# Designing a nanobody against 4a-hydroxytetrahydrobiopterin dehydratase

The target is 4a-hydroxytetrahydrobiopterin dehydratase from Chloroflexota.

Target sequence: MNPLRNQTCTPIDESTNPLSESEIAELQSNAPHWEVETENNVKHLKRQFAFPDFSGAAAFANAVAEQANTQKHHPRLIIEPGLVLVDWWTKDIGGLHRNDFIMAVYTDDIYARWDLISGEKDEVEEASDESFPASDPPAW

Starting nanobody, numbered sequentially along the chain: QVQLQESGGGLVQAGGSLRLSCAASGSIISGMPMGWYRQAPGKQREFVAISGGGTTRYAGSVKGRFTISRDNAKNTVYLQMNSLEPEDTAVYYCNVLQGGEEYWGQGTQVTVSA

Predicted structure:
């Protein structure tokens, strides 16, 4: 059970501190496919998502953007043929916040359904549904 | 927790129409992809339609006959089923994936008679 699964983003004021290393480690266990990277001394939460073509990548990025608007918390999105990089962080505090992990979980949920949305029509069988996840290309 | 409740099933003659509804309640996050699946007797559950992220997609067997729509303010999705055929007979289930967990309704029976 993912403890972040039903949570929504909360407002942040500029006095809020970024998450500590131990807080990040705890929350990251709920978003295990995401990586923490440091850019210009700011921690970011990033994941790359694979798609069969550019149209699927763009549709996924738009779905993430719509949810970001709903939650009033926005990522950097980089869209390439077959790939979307999603990058969450909280600009106002210069680091990571619980909201970034909540949005990572939402992003994963959207992607988990995107195989059904973005691909060609398929016969759906339960065994095939469970073997996917090639959320990462083999060249990783 | 998320609860899903389907309604609108029933008995209809071939060529007829039905409109299914699925209301989500509880801790549902507005705008998350929601879909319809069906299971006929003796068969595996199969995908029918999904709505989310400004897009819709249909199984080929229903494309052009079924239309999915949604009302995010009510957290409700609809399935308009036209030109029904006996092979559309099944229990229809609503589904959402949220927080890595799948939530399913109890299903609503659709029966299409010749």
């Amino acid at each position: 059970m993912n403890p972040l699964r039903n949570q929504t983003c909360t407002p942040i004021d500029e006095s809020t501190n970024p998450l500590s290393e131990s807080e990040i480690a705890e929350l990251q266990s709920n978003a295990p496919h995401w990586e923490v990277e440091t850019e210009n001394n700011v921690k970011h939460l990033k994941r790359q998502f694979a798609f069969p073509d550019f149209s699927g990548a763009a549709a996924f990025a738009n779905a993430v953007a719509e949810q970001a608007n709903t939650q009033k918390h926005h990522p950097r999105l980089i869209i390439e043929p077959g790939l979307v990089l999603v990058d969450w962080w909280t600009k106002d505090i210069g680091g990571l916040h619980r909201n970034d992990f909540i949005m990572a979980v939402y992003t994963d949920d959207i992607y988990a359904r995107w195989d059904l949305i973005s691909g060609e029509k398929d016969e759906v069988e339960e065994a095939s549904d469970e073997s996917f996840p090639a959320s990462d290309p083999p060249a990783w | 927790q998320v609860q899903l409740q389907e309604s609108g099933g029933g008995l209809v003659q071939a060529g007829g129409s039905l409109r299914l509804s699925c209301a989500a309640s509880g801790s549902i996050i507005s705008g998350m992809p929601m879909g319809w699946y069906r299971q006929a007797p003796g068969k595996q559950r199969e995908f029918v339609a999904i709505s989310g992220g400004g897009t819709t997609r249909y199984a080929g067997s229903v494309k052009g006959r079924f239309t999915i729509s949604r009302d995010n303010a009510k957290n409700t999705v609809y399935l308009q089923m036209n030109s029904l055929e006996p092979e559309d007979t099944a229990v229809y289930y609503c589904n959402v994936l949220q927080g890595g967990e799948e939530y399913w309704g109890q299903g609503t029976q659709v029966t299409v008679s010749a």

All structures and binding outcomes here are computed predictions, with no measured affinities behind them.

Step 1. The binder receives G53D in CDR2 and G99Q in CDR3. Both glycines make backbone hydrogen bonds, G53 to target N62 and G99 to target D109. The variant is predicted to bind less tightly than the starting design, which remains the current lead. No reliable pose emerges. Either site may lack room for a side chain.

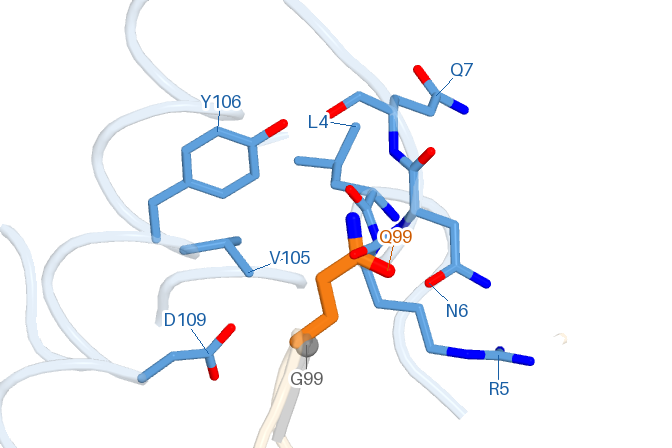
G99Q overlaid on the earlier pose near target R5, N6 and D109, with the old side chain gray, the new one orange and target residues blue. The close-ups each come from a single predicted structure, whose polar contacts are dashed; the text goes by what most predictions agree on, which may be fewer bonds.

Step 2. G53H is paired with N95W in CDR3. Binder G53 bonds to target N62, and binder N95 hydrogen-bonds to target R113. With these replacements, the binder is expected to grip the target worse. Its placement is uncertain, so we can only suspect that one or both rings are too bulky.

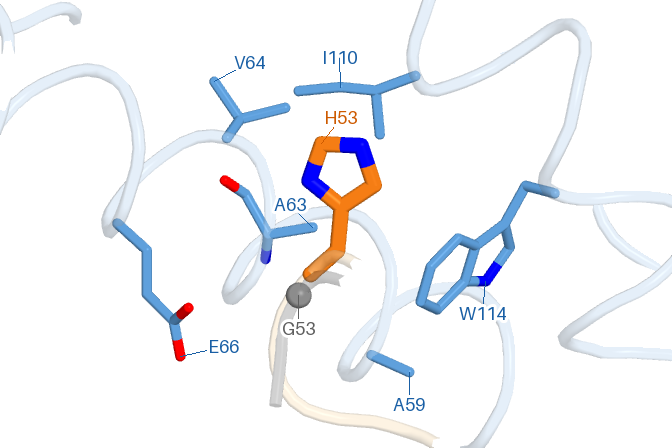
G53H overlaid on the earlier pose near target A59, A63 and W114.

Step 3. The replacements are S27L in CDR1 and G52A in CDR2. Binder S27 rests against target loop residue N6, while G52 only grazes target W114. The new sequence is predicted to bind far more tightly and becomes the current lead. L27 keeps the N6 contact, and A52 meets target W114 and I117. The binder shifts, bringing its I28 against target T8 and Q67 but giving up some contacts, including the N95 bond to R113. A methyl group plausibly suits this hydrophobic helical patch, although either replacement could be responsible.

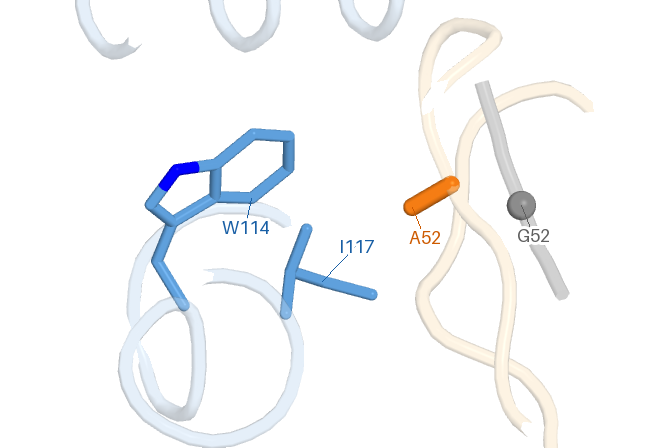
G52A beside target W114 and I117.

Step 4. CDR1 receives M32Y and P33F. Binder M32 lies against target Y106, and P33 against target I110 and I117. With both replacements, the binder may well bind far less avidly, according to the prediction. No dependable pose is found. The aromatic rings may overfill the space, or the loop may need proline's rigidity.

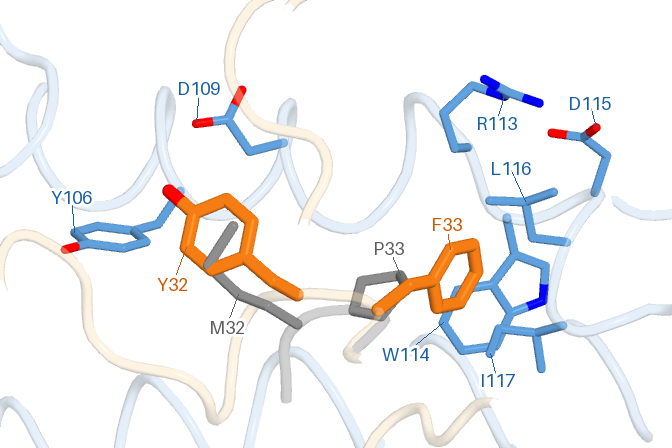
M32Y and P33F overlaid on the earlier pose near target Y106, R113, W114 and I117.

Step 5. G31R alters a CDR1 glycine whose backbone hydrogen-bonds to target E66. This replacement is predicted to weaken binding greatly. Arginine might seem a natural partner for glutamate, yet the complex has no credible pose. The loop probably needs glycine's small size or conformational freedom here.

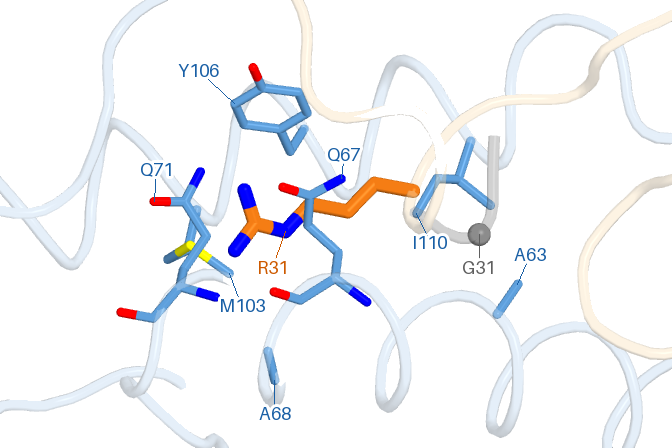
G31R overlaid on the earlier pose near target A63, Q67 and Y106.

Step 6. G31N is combined with G54L in CDR2. Binder G31 bonds to target E66, and G54 brushes target N62 and E66. The pair renders the modelled binder less sticky toward the target. N31 hydrogen-bonds to target E66 and T70, and L54 contacts N62, but the binder moves and its I28 leaves target T8 and Q67. The new bonds apparently do not repay that loss.

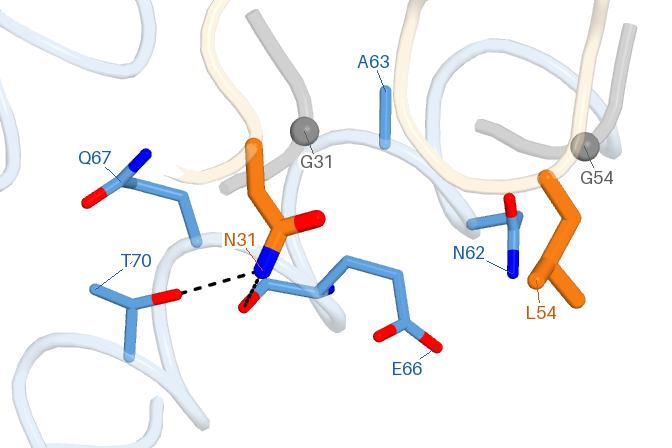
G31N and G54L with target N62, E66 and T70.

Step 7. G31S comes with S51Y in CDR2. Binder G31 has its bond to target E66, while S51 scarcely reaches target I117. The variant complex is predicted to be far weaker than that of the current lead. S31 hydrogen-bonds to target Q67, and Y51 finds no stable partner. In the shifted pose, binder R70 forms a salt bridge with target E66, but I28 again loses T8 and Q67. Even serine may disturb CDR1, though the tyrosine could share the blame.

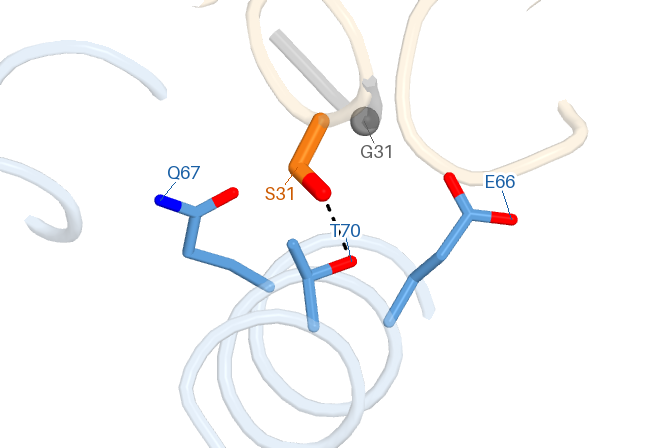
G31S near target E66, Q67 and T70, with the old binder overlaid on the new pose.

Step 8. S30A removes a hydroxyl from CDR1. Binder S30 touches target E66, bonds through its backbone to Q67, and hydrogen-bonds to T70. With S30A, the binder is predicted to grip better, and this becomes the current lead. A30 retains the E66 and Q67 contacts. The T70 bond disappears, as does the bond from binder G99 to target D109 when the pose adjusts. The contacts do not explain the gain; perhaps the hydroxyl costs more to strip of water than its bond returns.

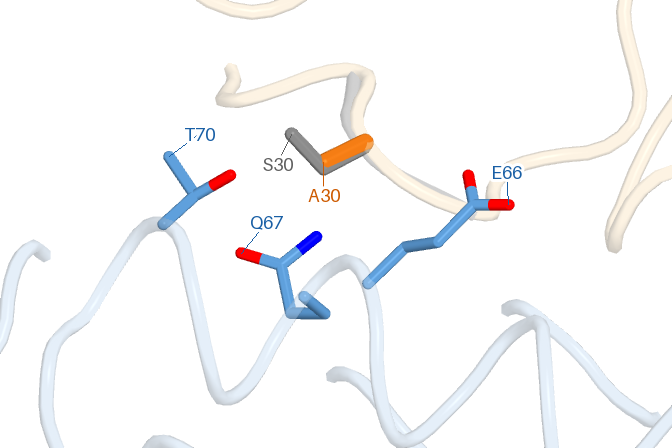
S30A beside target E66, Q67 and T70.

Step 9. P33H is paired with G53N. Binder P33 sits against target I117, and the G53 backbone bonds to target N62. The sequence containing both is expected to bind far more loosely. It has no trustworthy pose. Both sites lie near hydrophobic target surface, where larger polar side chains may fit poorly.

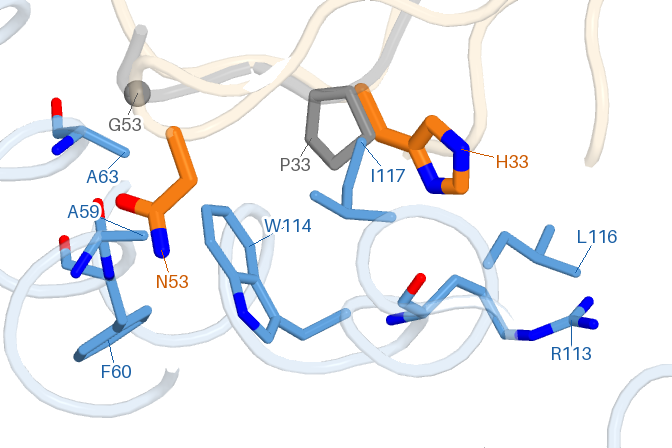
P33H and G53N overlaid on the earlier pose near target A59, W114 and I117.

Step 10. G53L alone replaces the binder glycine that bonds to target N62. With it, the modelled binder may well bind less avidly. L53 reaches target A59, F60 and W114, but the N62 bond is gone. The binder shifts, separating its L27, P33 and A52 from target N6, I117 and W114, respectively. Even a chemically well-matched side chain seems to cost more here than it adds.

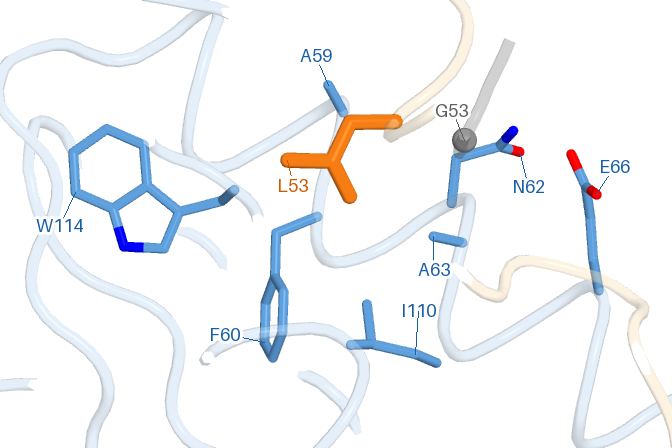
G53L among target A59, F60, N62 and W114.

Step 11. G53Q is combined with G99D. Binder G53 bonds to target N62, and G99 now only skims target D109 and A112. Together they are predicted to weaken binding sharply. Q53 touches target A63 and lacks the N62 bond, while D99 makes only faint contact with target R5 and D109. Crowding at position 53 and repulsion between the aspartates are both plausible causes.

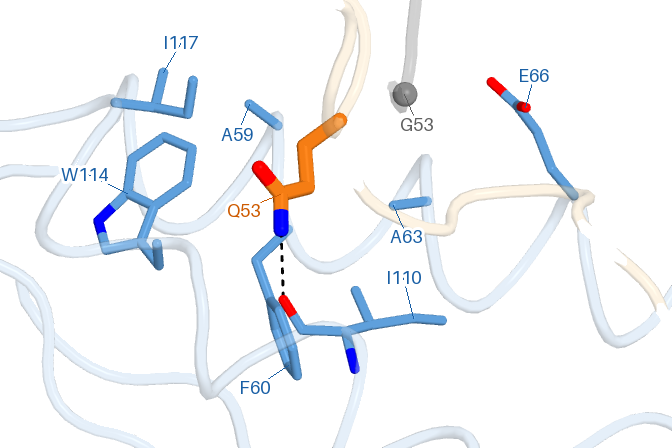
G53Q near target A59, A63 and W114.

Step 12. CDR2 receives S51D and R57N. Binder S51 grazes target I117, while R57 hydrogen-bonds to the backbone of target L116 and touches G119. These replacements make the binder less sticky in the prediction. N57 keeps the L116 bond and meets I117, and D51 remains marginal. As the pose moves, binder L27 leaves target N6 and P33 leaves I117, although CDR3 gains bonds. Added negative charge may suit this acidic target poorly, but the contacts give no clear cause.

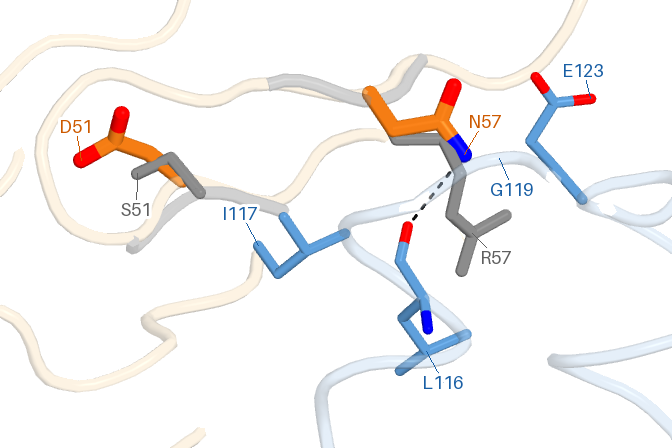
S51D and R57N near target L116, I117 and G119, with the old binder overlaid on the new pose.

Step 13. L27D accompanies G31N. Binder L27 lies against target N6, and G31 bonds to target E66. The resulting complex is computed to be much weaker than that of the current lead. D27 hydrogen-bonds to N6, and N31 to target E66, Q67 and T70, yet binder I28 is displaced from Q67 and T70. As in step 6, extra hydrogen bonds appear not to make up for moving CDR1.

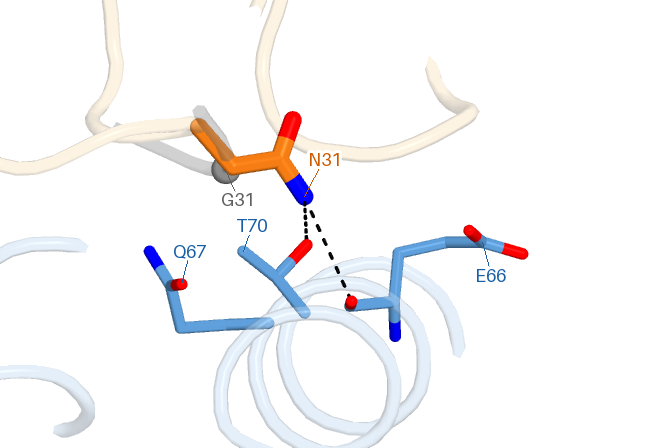
G31N near target E66, Q67 and T70, with the old binder overlaid on the new pose.

Step 14. The replacements are T55L in CDR2 and L97G in CDR3. Binder T55 touches target I117, and L97 lies against target R113 and L116. With both, the binder is expected to grip better, and it becomes the current lead. L55 spans target A59 and I117, while G97 hardly reaches R113. In the adjusted pose, binder P33 trades I117 for W114, A52 leaves I117, and N95 and G99 regain their bonds to R113 and D109. Leucine may cover the hydrophobic patch better, and glycine may let CDR3 settle, but their effects cannot be separated.

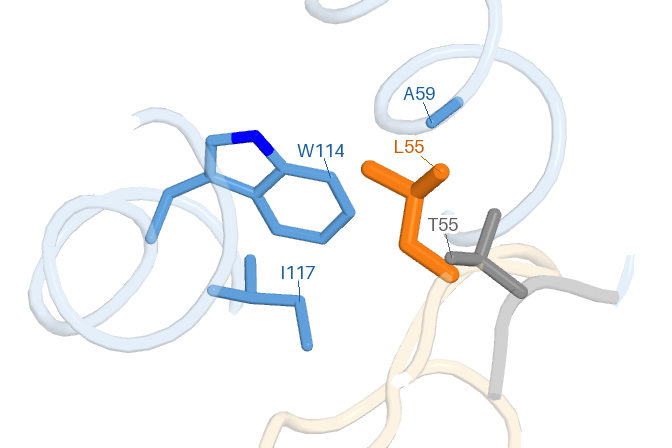
T55L with target A59, W114 and I117.

Step 15. A52I enlarges the binder residue resting on target W114. This sequence is predicted to bind more loosely than the current lead. I52 touches both W114 and I117, but binder P33 loses target I110 and W114, and G53 loses its N62 bond. The branched side chain probably crowds its neighbours off the target.

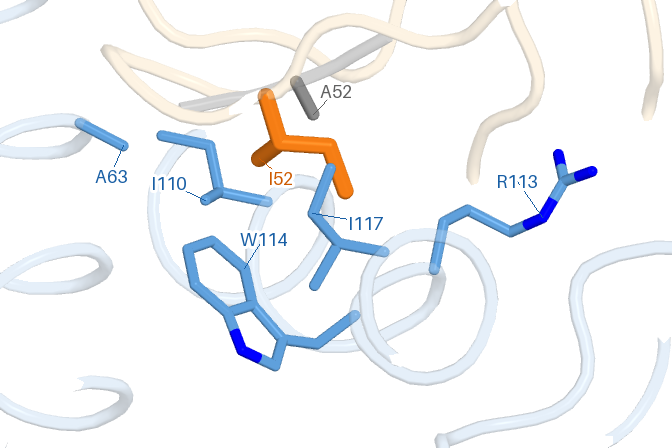
A52I among target I110, W114 and I117.

The best design overall comes from step 14 and carries S27L, S30A, G52A, T55L and L97G. It is predicted to bind far more tightly than the start, with a confidently modelled interface.

Final sequence: QVQLQESGGGLVQAGGSLRLSCAASGLIIAGMPMGWYRQAPGKQREFVAISAGGLTRYAGSVKGRFTISRDNAKNTVYLQMNSLEPEDTAVYYCNVGQGGEEYWGQGTQVTVSA

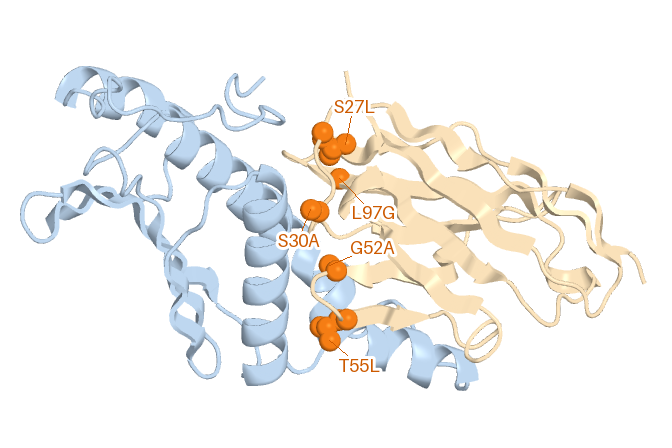
The whole final complex, with the target pale blue, the binder pale orange and side chains that differ from the start as orange spheres.

The predictions favor closely fitted nonpolar side chains on the target's helical patch of A59, Y106, I110, W114, L116 and I117. Binder M32, P33, I50, A52 and L55 cover it, with alanine preferred to isoleucine at 52. Along target N62, E66 and Q67, they favor backbone hydrogen bonds from small residues: glycine at binder 31 and 53, and alanine at 30. Binder I28 lies against target Q67, T70 and Q71, and L27 against N6. CDR3 supplies polar contacts, from N95 to target R113, Q98 to N6 and the G99 backbone to D109, alongside a glycine at 97.

The predictions argue against side chains at binder 31 and 53, where every variant fares worse. On evidence from paired replacements only, they also discourage aromatic rings at 32, 33 and 95, larger residues at 99, and added acidic groups. A new contact is seldom favored when it displaces the ones already holding the loops in place.